Mutating an antibody Fv against RaiA

The target is RaiA, a ribosome-associated translation inhibitor from Gammaproteobacteria. The starting antibody sits on an acidic loop and helix near the target's N-terminus, along with the preceding strand and a neighbouring hydrophobic patch. All structures and effects on binding here are computed, not measured.

Target sequence: MKIKISTRDFELPDYLEEHIENMFSKFDKFKISFTSIDVFMKFEEDHKFMVEIATKSNLGQTDSNGESKELMEGVNEAFSRLERLLIKKKEKPLAHRAEHAKAQKEHLVDEDNDSPLID

Starting Fv: VH: EVQLVQSGAEVKKPGASVKVSCKASGYRVALYATHWVRQAPGQGLEWIGGIFPYFDEIYYRRKFQGRVTMTADTSTSTVYMELSSLRSEDTAVYYCARFLQLEDEIVRALAYWGQGTLVTVSS VL: DVQVTQSPSSLSASVGDRVTITCRSSQSVLSYLGRNRLSWYLHKPGKAPQLLIYDASNRASGVPDRFSGSGSGTDFTLTISSLQPEDFATYYCLQNRYGPWTFGQGTKVEIK

Computed backbone of the complex, before any changes:
């Protein structure tokens, strides 16, 4: 799986990098052949994280975004929106439509940090 | 411009503690991990651990666990490393450092270093 | 822990010589994103370490092109193609694929 991860104005902790990779592994079950996956994340001045996902596949270009004060929530939002868009394209193979993802507050996910000592 | 400026040299007795500061400028210290590396006289470089304030991540090399505490004060852009129960072998120059920033990428290599803080533990 | 072994521990060379330092890791340091988590540093007495090479083969900004890095997985090489008087220093490799992060023991390069 070739996932390009880019960040601006913050460093991505290792456990979140692994989380992103695991979330994309779910698409092995779907018949979607990705040629590129780009994940861009930025810390904004208002203390929110912006997450953008851009993909190219046999279903065309499919993009999503998410944002939250908690990076994990922003990542999960962007991925959930991406998944929904890909499912729609798989069920409706007609003319291409560009749909803009909408930012929406999602439930936070409770966690204790259990990450290993990986740089 | 990224800069890391450390507190001055310290002389301590065995059993005491030392707290070294690392003041960051040119970036938001909470959003990047800060790592600590030391070099004892006649020896190589040794990674001690690191702290990533925003995500509450703290990593200690096992030999220091229980004696080292890393903290951050984001209002003053300063990271601290405190080493307790000092021994003569803790005599070293202590460095803070962080990863290289390229345009849209953090490279996992230590590019920005403080000037070093000599800690001398006299027996 | 991942062991990192540098060779040689020290060497003497003349200005203009080609110098080769090796770094071997007990485990592969190639990340799941396809990056070798190995970097090279120059360290002179009284100064902070200086990053020379990141991701095994990329020169950091401001590093002269006589410095080059190569290798992947477990075996890595730093090459100085034409040694200069200012290159007298101790050189370290660092693996940071696995915690704890481990430096090689260092290679002291002395100018004849």
């Amino acid at each position: 799986m070739k996932i390009k991860i880019s960040t601006r104005d913050f460093e991505l902790p290792d456990y979140l990098e692994e989380h992103i990779e695991n979330m994309f592994s779910k698409f092995d079950k779907f018949k979607i052949s990705f040629t590129s996956i780009d994940v861009f994340m930025k810390f904004e001045e208002d203390h929110k994280f912006m997450v953008e996902i851009a993909t190219k596949s046999n279903l065309g270009q499919t993009d999503s975004n998410g944002e939250s004060k908690e990076l994990m929530e922003g990542v999960n939002e962007a991925f959930s929106r991406l998944e929904r868009l890909l499912i729609k394209k798989k069920e409706k193979p007609l003319a291409h439509r560009a749909e803009h993802a909408k930012a929406q507050k999602e439930h936070l996910v409770d966690e204790d940090n259990d990450s290993p000592l990986i740089d | 411009e990224v800069q890391l400026v450390q507190s001055g040299a310290e002389v301590k007795k065995p059993g005491a503690s030392v707290k070294v500061s690392c003041k960051a400028s040119g970036y938001r210290v909470a959003l990047y991990a800060t790592h600590w590396v030391r070099q004892a006289p006649g020896q190589g470089l040794e990674w001690i651990g690191g702290i990533f304030p925003y995500f509450d991540e703290i990593y200690y090399r096992r030999k220091f666990q229980g004696r080292v505490t890393m903290t951050a004060d984001t209002s003053t852009s300063t990271v601290y490393m405190e080493l307790s129960s000092l021994r003569s072998e803790d005599t070293a120059v202590y460095y803070c450092a962080r990863f290289l920033q390229l345009e849209d990428e953090i490279v996992r290599a230590l590019a920005y270093w403080g000037q070093g803080t000599l800690v001398t533990v006299s027996s | 822990d991942v062991q990192v072994t540098q060779s040689p521990s020290s060497l003497s060379a003349s200005v203009g010589d080609r110098v080769t330092i090796t770094c071997r890791s007990s485990q592969s340091v190639l990340s799941y994103l396809g990056r070798n988590r190995l970097s090279w540093y120059l360290h002179k007495p009284g100064k902070a370490p200086q990053l020379l090479i990141y991701d095994a083969s990329n020169r950091a900004s401001g590093v002269p092109d006589r410095f080059s890095g190569s290798g992947s997985g477990t075996d890595f090489t730093l090459t100085i193609s034409s040694l200069q008087p200012e290159d007298f220093a101790t050189y370290y490799c660092l693996q940071n694929r696995y915690g704890p992060w481990t430096f090689g023991q260092g290679t002291k390069v002395e100018i004849k």

HC and LC mark the binder's heavy and light chains, numbered sequentially along each.

Round 1 tests HC p.Phe52His in CDR-H2, where the phenylalanine rests against target Glu11 and Pro13. Following this mutation, the target is predicted to be bound better than by the parent. Histidine keeps both contacts and adds a hydrogen bond to the Glu11 backbone, while HC Glu57 reaches target Pro13 and the Asp14 backbone, despite Asp14's like charge. A ring that also hydrogen-bonds probably suits this loop. The mutation is kept.

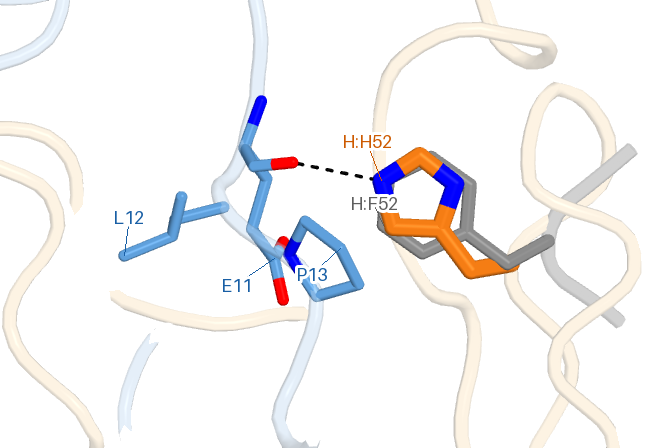
HC p.Phe52His beside target Glu11, Leu12 and Pro13, with the old side chain gray, the new one orange and target residues blue. Here and below, any dashes link polar atoms that lie close in one sampled model; the text goes by what most predictions agree on, which may be fewer bonds.

Round 2 tests HC p.Ile106Asn in CDR-H3, replacing a side chain that touches target Glu11. In silico, affinity declines relative to the parent. Asparagine lies against target Ile5 and pairs with its backbone. HC Gln101 gains hydrogen bonds to target Thr7, and HC Asp104 trades its links to target Thr7 and Arg8 for one to Ser6. A polar amide may fit here less well than isoleucine's branched hydrocarbon. Isoleucine stays.

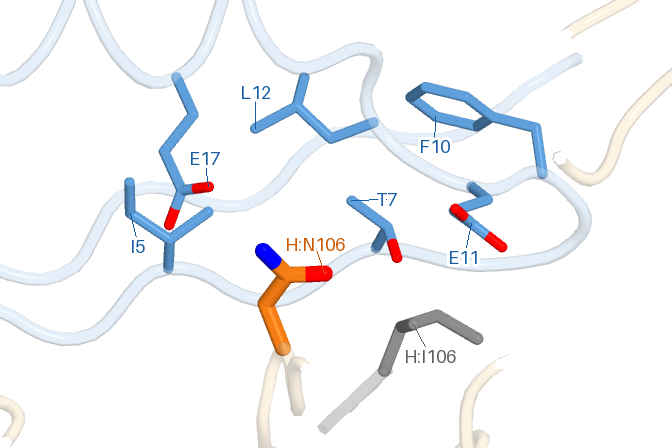
HC p.Ile106Asn with target Ile5, Thr7 and Glu11.

Round 3 tests HC p.Arg28Gly in CDR-H1, where the arginine only grazes target Phe43 and Glu45. With glycine, predicted binding holds steady. No lasting contact remains, suggesting that the arginine contributes little. The parent is unchanged.

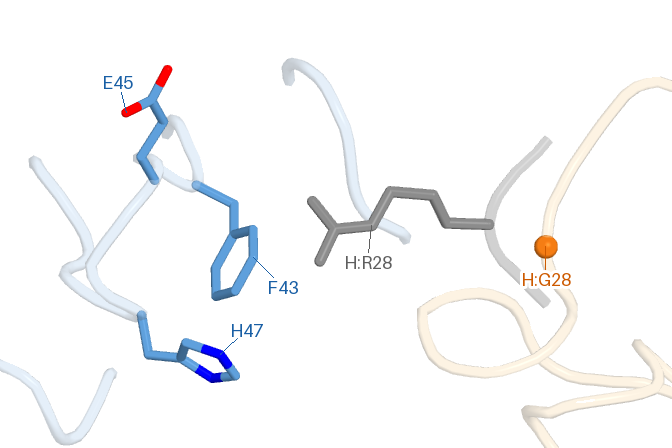
HC p.Arg28Gly with target Phe43, Glu45 and His47.

Round 4 tests LC p.Gly99Lys in CDR-L3, where the glycine has no consistent contact with the target. With lysine, the modelled binder appears to hold the target more tightly. The new side chain forms a salt bridge with target Asp14, plausibly supplying a charge that this acidic stretch favors. CDR-H3 also rearranges: HC Glu105 meets target Lys2 and Lys4, HC Ile106 leaves target Glu11 to pair with the Ile5 backbone, and HC Asp104 releases target Thr7 and Arg8. This variant becomes the parent.

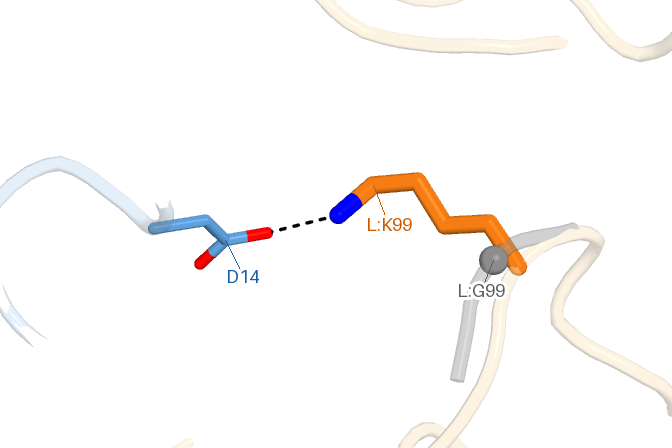
LC p.Gly99Lys with target Asp14.

Round 5 tests HC p.Glu105Tyr/p.Ile106Tyr. The glutamate forms a salt bridge with target Lys2 and leans on Lys4; the isoleucine lies along target Ile5, Ser6 and Thr7. In this binder, the pair reduces computed binding. HC Tyr105 only brushes the strand, while HC Tyr106 keeps the backbone bond and touches target Ile5, Leu12 and Glu17. HC Arg108 loses its bonds to target Glu11 and Leu12. Crowding by the rings or the lost salt bridges could be responsible, and the two mutations cannot be separated. Both are dropped.

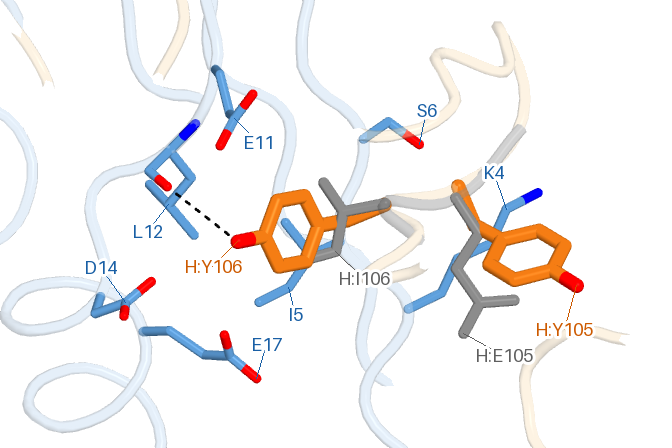
HC p.Glu105Tyr/p.Ile106Tyr with target Lys4, Ile5, Ser6, Leu12 and Glu17.

Round 6 tests HC p.Asp104Thr/LC p.Trp101His. The aspartate skims target Lys4, Ile5 and Ser6, and the CDR-L3 tryptophan scarcely reaches target Asp14. From what the model says, the pair likely enhances binding. Both new residues remain marginal contacts. LC Lys99 now settles against target Asp14, HC Ile106 exchanges target Ser6 and Thr7 for Glu17, and HC Glu105 loses its salt bridge. Smaller side chains may let their neighbours seat better, but the contacts give no clear explanation. Both mutations are carried forward.

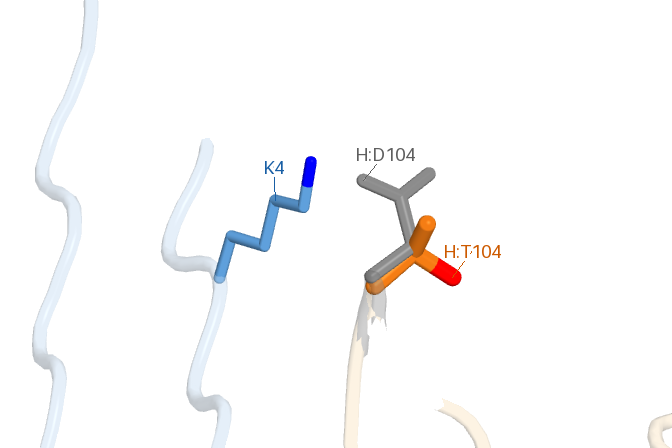
HC p.Asp104Thr with target Lys4.

Round 7 tests HC p.Tyr32Asn/p.Phe55His. The CDR-H1 tyrosine touches target Phe10 and Glu11, and the CDR-H2 phenylalanine sits among target Phe10, Pro13, Tyr15, Leu16, Phe49 and Leu71. Following these mutations, the target is expected to be bound about as well as by the parent. HC Asn32 hydrogen-bonds to the target Glu11 backbone and HC His55 to target Glu70, while HC Tyr54 shifts from target Phe43 to Glu70 and Leu71. New polar bonds may offset the lost hydrophobic packing. Neither mutation is kept.

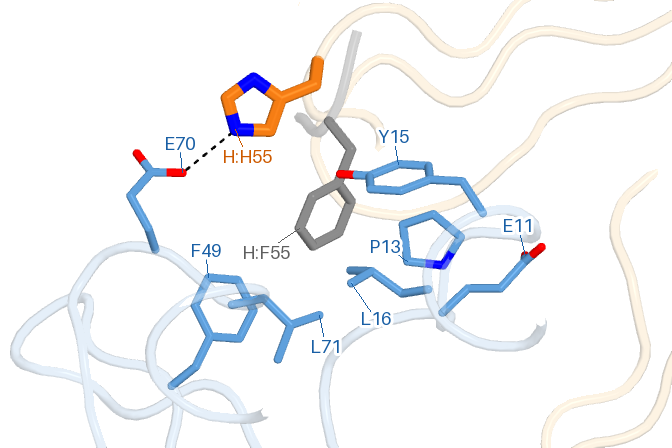
HC p.Phe55His with target Pro13, Tyr15, Phe49, Glu70 and Leu71.

Round 8 tests HC p.Glu105Trp, at a glutamate now resting on target Lys4. In silico, affinity is on par with the parent's. Tryptophan makes only glancing contact with target Lys4, Ile5 and Ser6, so its large ring apparently finds no pocket. Glutamate stays.

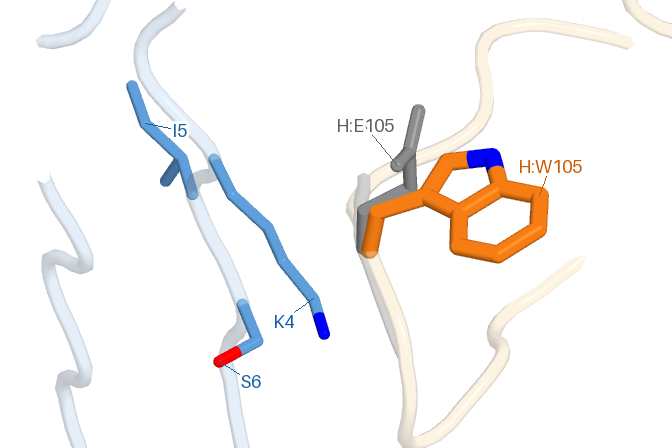
HC p.Glu105Trp with target Lys4, Ile5 and Ser6.

Round 9 tests HC p.Tyr54Phe in CDR-H2, where the ring lies against target Phe43 and Phe49. With phenylalanine, modelled binding holds steady. The same packing persists, which suggests that the hydroxyl is dispensable. The parent is retained.

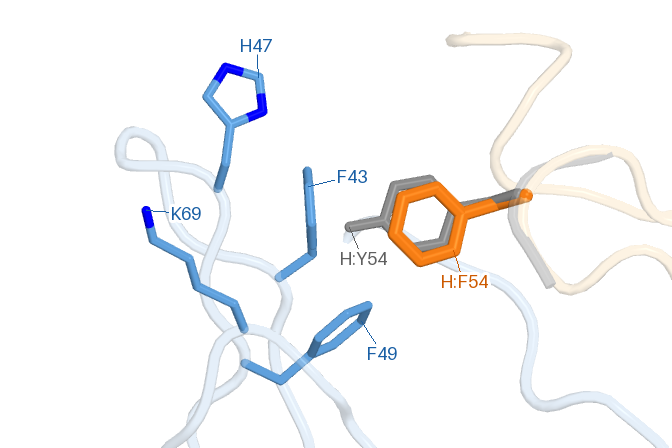
HC p.Tyr54Phe with target Phe43, His47 and Phe49.

Round 10 tests HC p.Phe99Val in CDR-H3, where the phenylalanine presses on target Glu11. With valine, the binder appears in the prediction to hold the target less tightly. Valine still touches Glu11, but LC Lys99 loses its packing against target Asp14. The larger ring probably fills this space better and supports nearby loops. Phenylalanine stays.

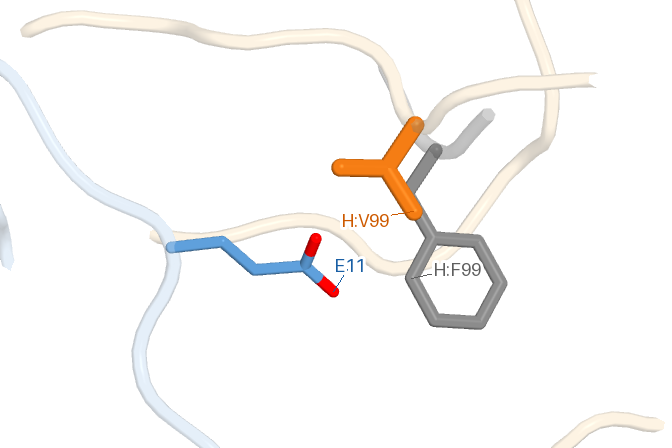
HC p.Phe99Val with target Glu11.

Round 11 tests HC p.Tyr32Lys, at the tyrosine contacting target Phe10 and Glu11. In this binder, the mutation does not appreciably alter predicted binding. Lysine keeps only the Glu11 contact and forms no salt bridge, and HC Gln101 loses its bond to the target Thr7 backbone. An aromatic ring seems unnecessary here. The mutation is not adopted.

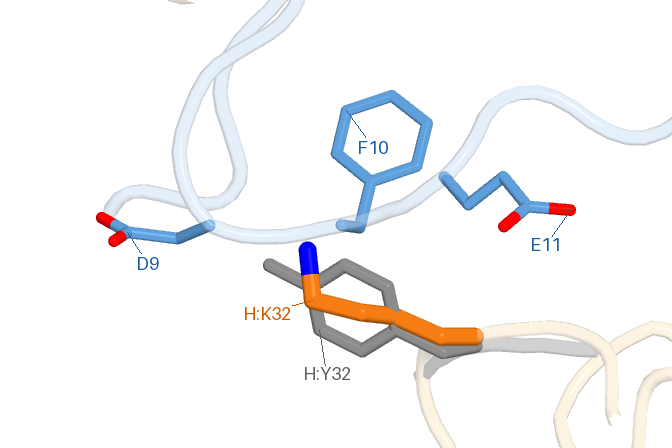
HC p.Tyr32Lys with target Asp9, Phe10 and Glu11.

Round 12 tests HC p.Phe99Asn/LC p.Leu33Ile. The phenylalanine meets target Glu11, and the CDR-L1 leucine nestles against target Ile3, Ile5, Glu17 and Glu21. From what the model says, the pair likely diminishes binding severely. The antibody can no longer be placed reliably, so new contacts cannot be read. Round 10 makes loss of the ring the likelier cause, though neither mutation is isolated. Both are discarded.

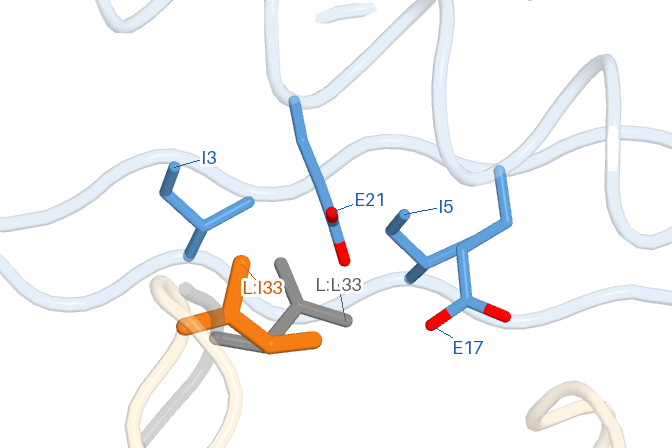
LC p.Leu33Ile, overlaid on the parent's pose, with target Ile3, Ile5, Glu17 and Glu21.

Round 13 tests HC p.Arg108Lys in CDR-H3. The arginine forms salt bridges with target Glu11, Asp14 and Glu17 and hydrogen-bonds to the Leu12 backbone. Following this mutation, the target is predicted to be bound about as well as by the parent. Lysine retains only the Asp14 and Glu17 bridges, and LC Arg37 loses its own bridge to Glu17. Keeping the positive charge may be enough. Arginine stays.

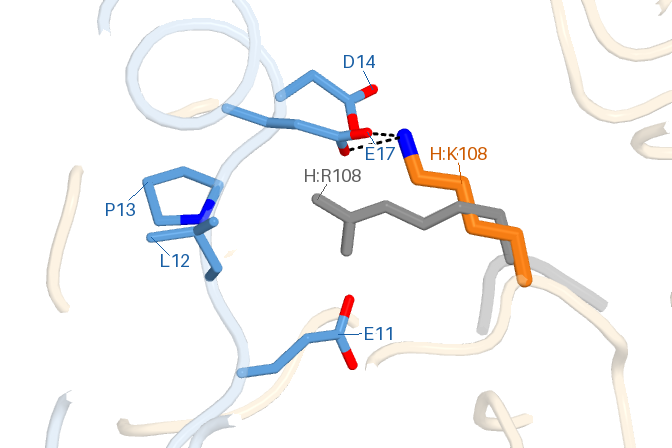
HC p.Arg108Lys with target Glu11, Leu12, Asp14 and Glu17.

Round 14 tests LC p.Leu33Val, shortening the leucine that touches target Ile3, Ile5, Glu17 and Glu21. In silico, affinity is comparable to the parent's. Valine reaches only Ile3 and Glu21, while HC Ile106 gains contact with target Ser6. A smaller hydrophobic contact apparently suffices. The parent stands.

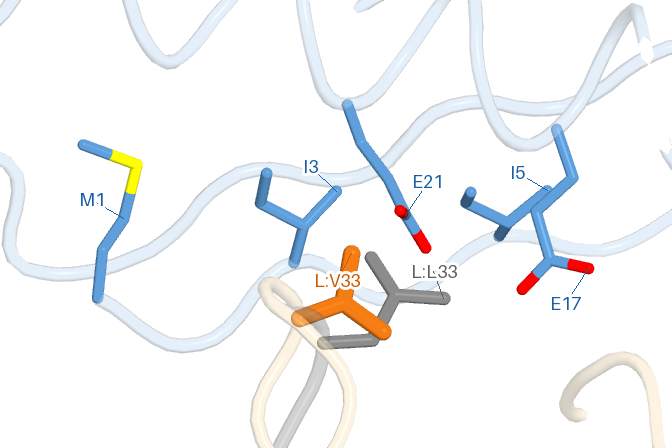
LC p.Leu33Val with target Ile3, Ile5, Glu17 and Glu21.

The best design is the round 6 variant, carrying HC p.Phe52His/p.Asp104Thr and LC p.Gly99Lys/p.Trp101His. It is predicted to bind far better than the starting Fv, with a confidently modelled interface.

Final Fv: VH: EVQLVQSGAEVKKPGASVKVSCKASGYRVALYATHWVRQAPGQGLEWIGGIHPYFDEIYYRRKFQGRVTMTADTSTSTVYMELSSLRSEDTAVYYCARFLQLETEIVRALAYWGQGTLVTVSS VL: DVQVTQSPSSLSASVGDRVTITCRSSQSVLSYLGRNRLSWYLHKPGKAPQLLIYDASNRASGVPDRFSGSGSGTDFTLTISSLQPEDFATYYCLQNRYKPHTFGQGTKVEIK

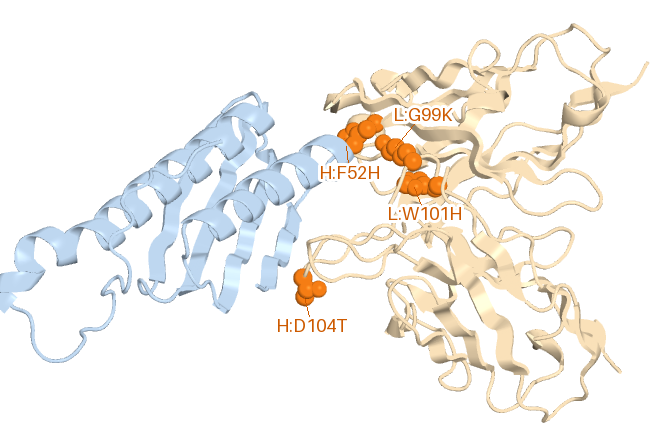
The final complex, with the target pale blue, the binder pale orange and side chains that differ from the start as orange spheres.

The predictions favor positive charge facing target Glu11, Asp14 and Glu17, supplied by lysine at LC 99, arginine or lysine at HC 108, and LC Arg37. Around target Glu11 they favor a hydrogen-bonding histidine at HC 52 and phenylalanine at HC 99, with HC Leu31 pairing to the target backbone. Isoleucine is preferred at HC 106 beside target Ile5, and HC Thr104 and LC His101 are supported only as a pair.

Rings at HC 54 and 55 cover the patch around target Phe43, Phe49 and Leu71, although a more polar arrangement is predicted to do about as well. Leucine or valine serves at LC 33, and HC 28, 32 and 105 appear tolerant. The models argue against shrinking HC Phe99, placing asparagine at HC 106, or putting tyrosines at HC 105 and 106 together.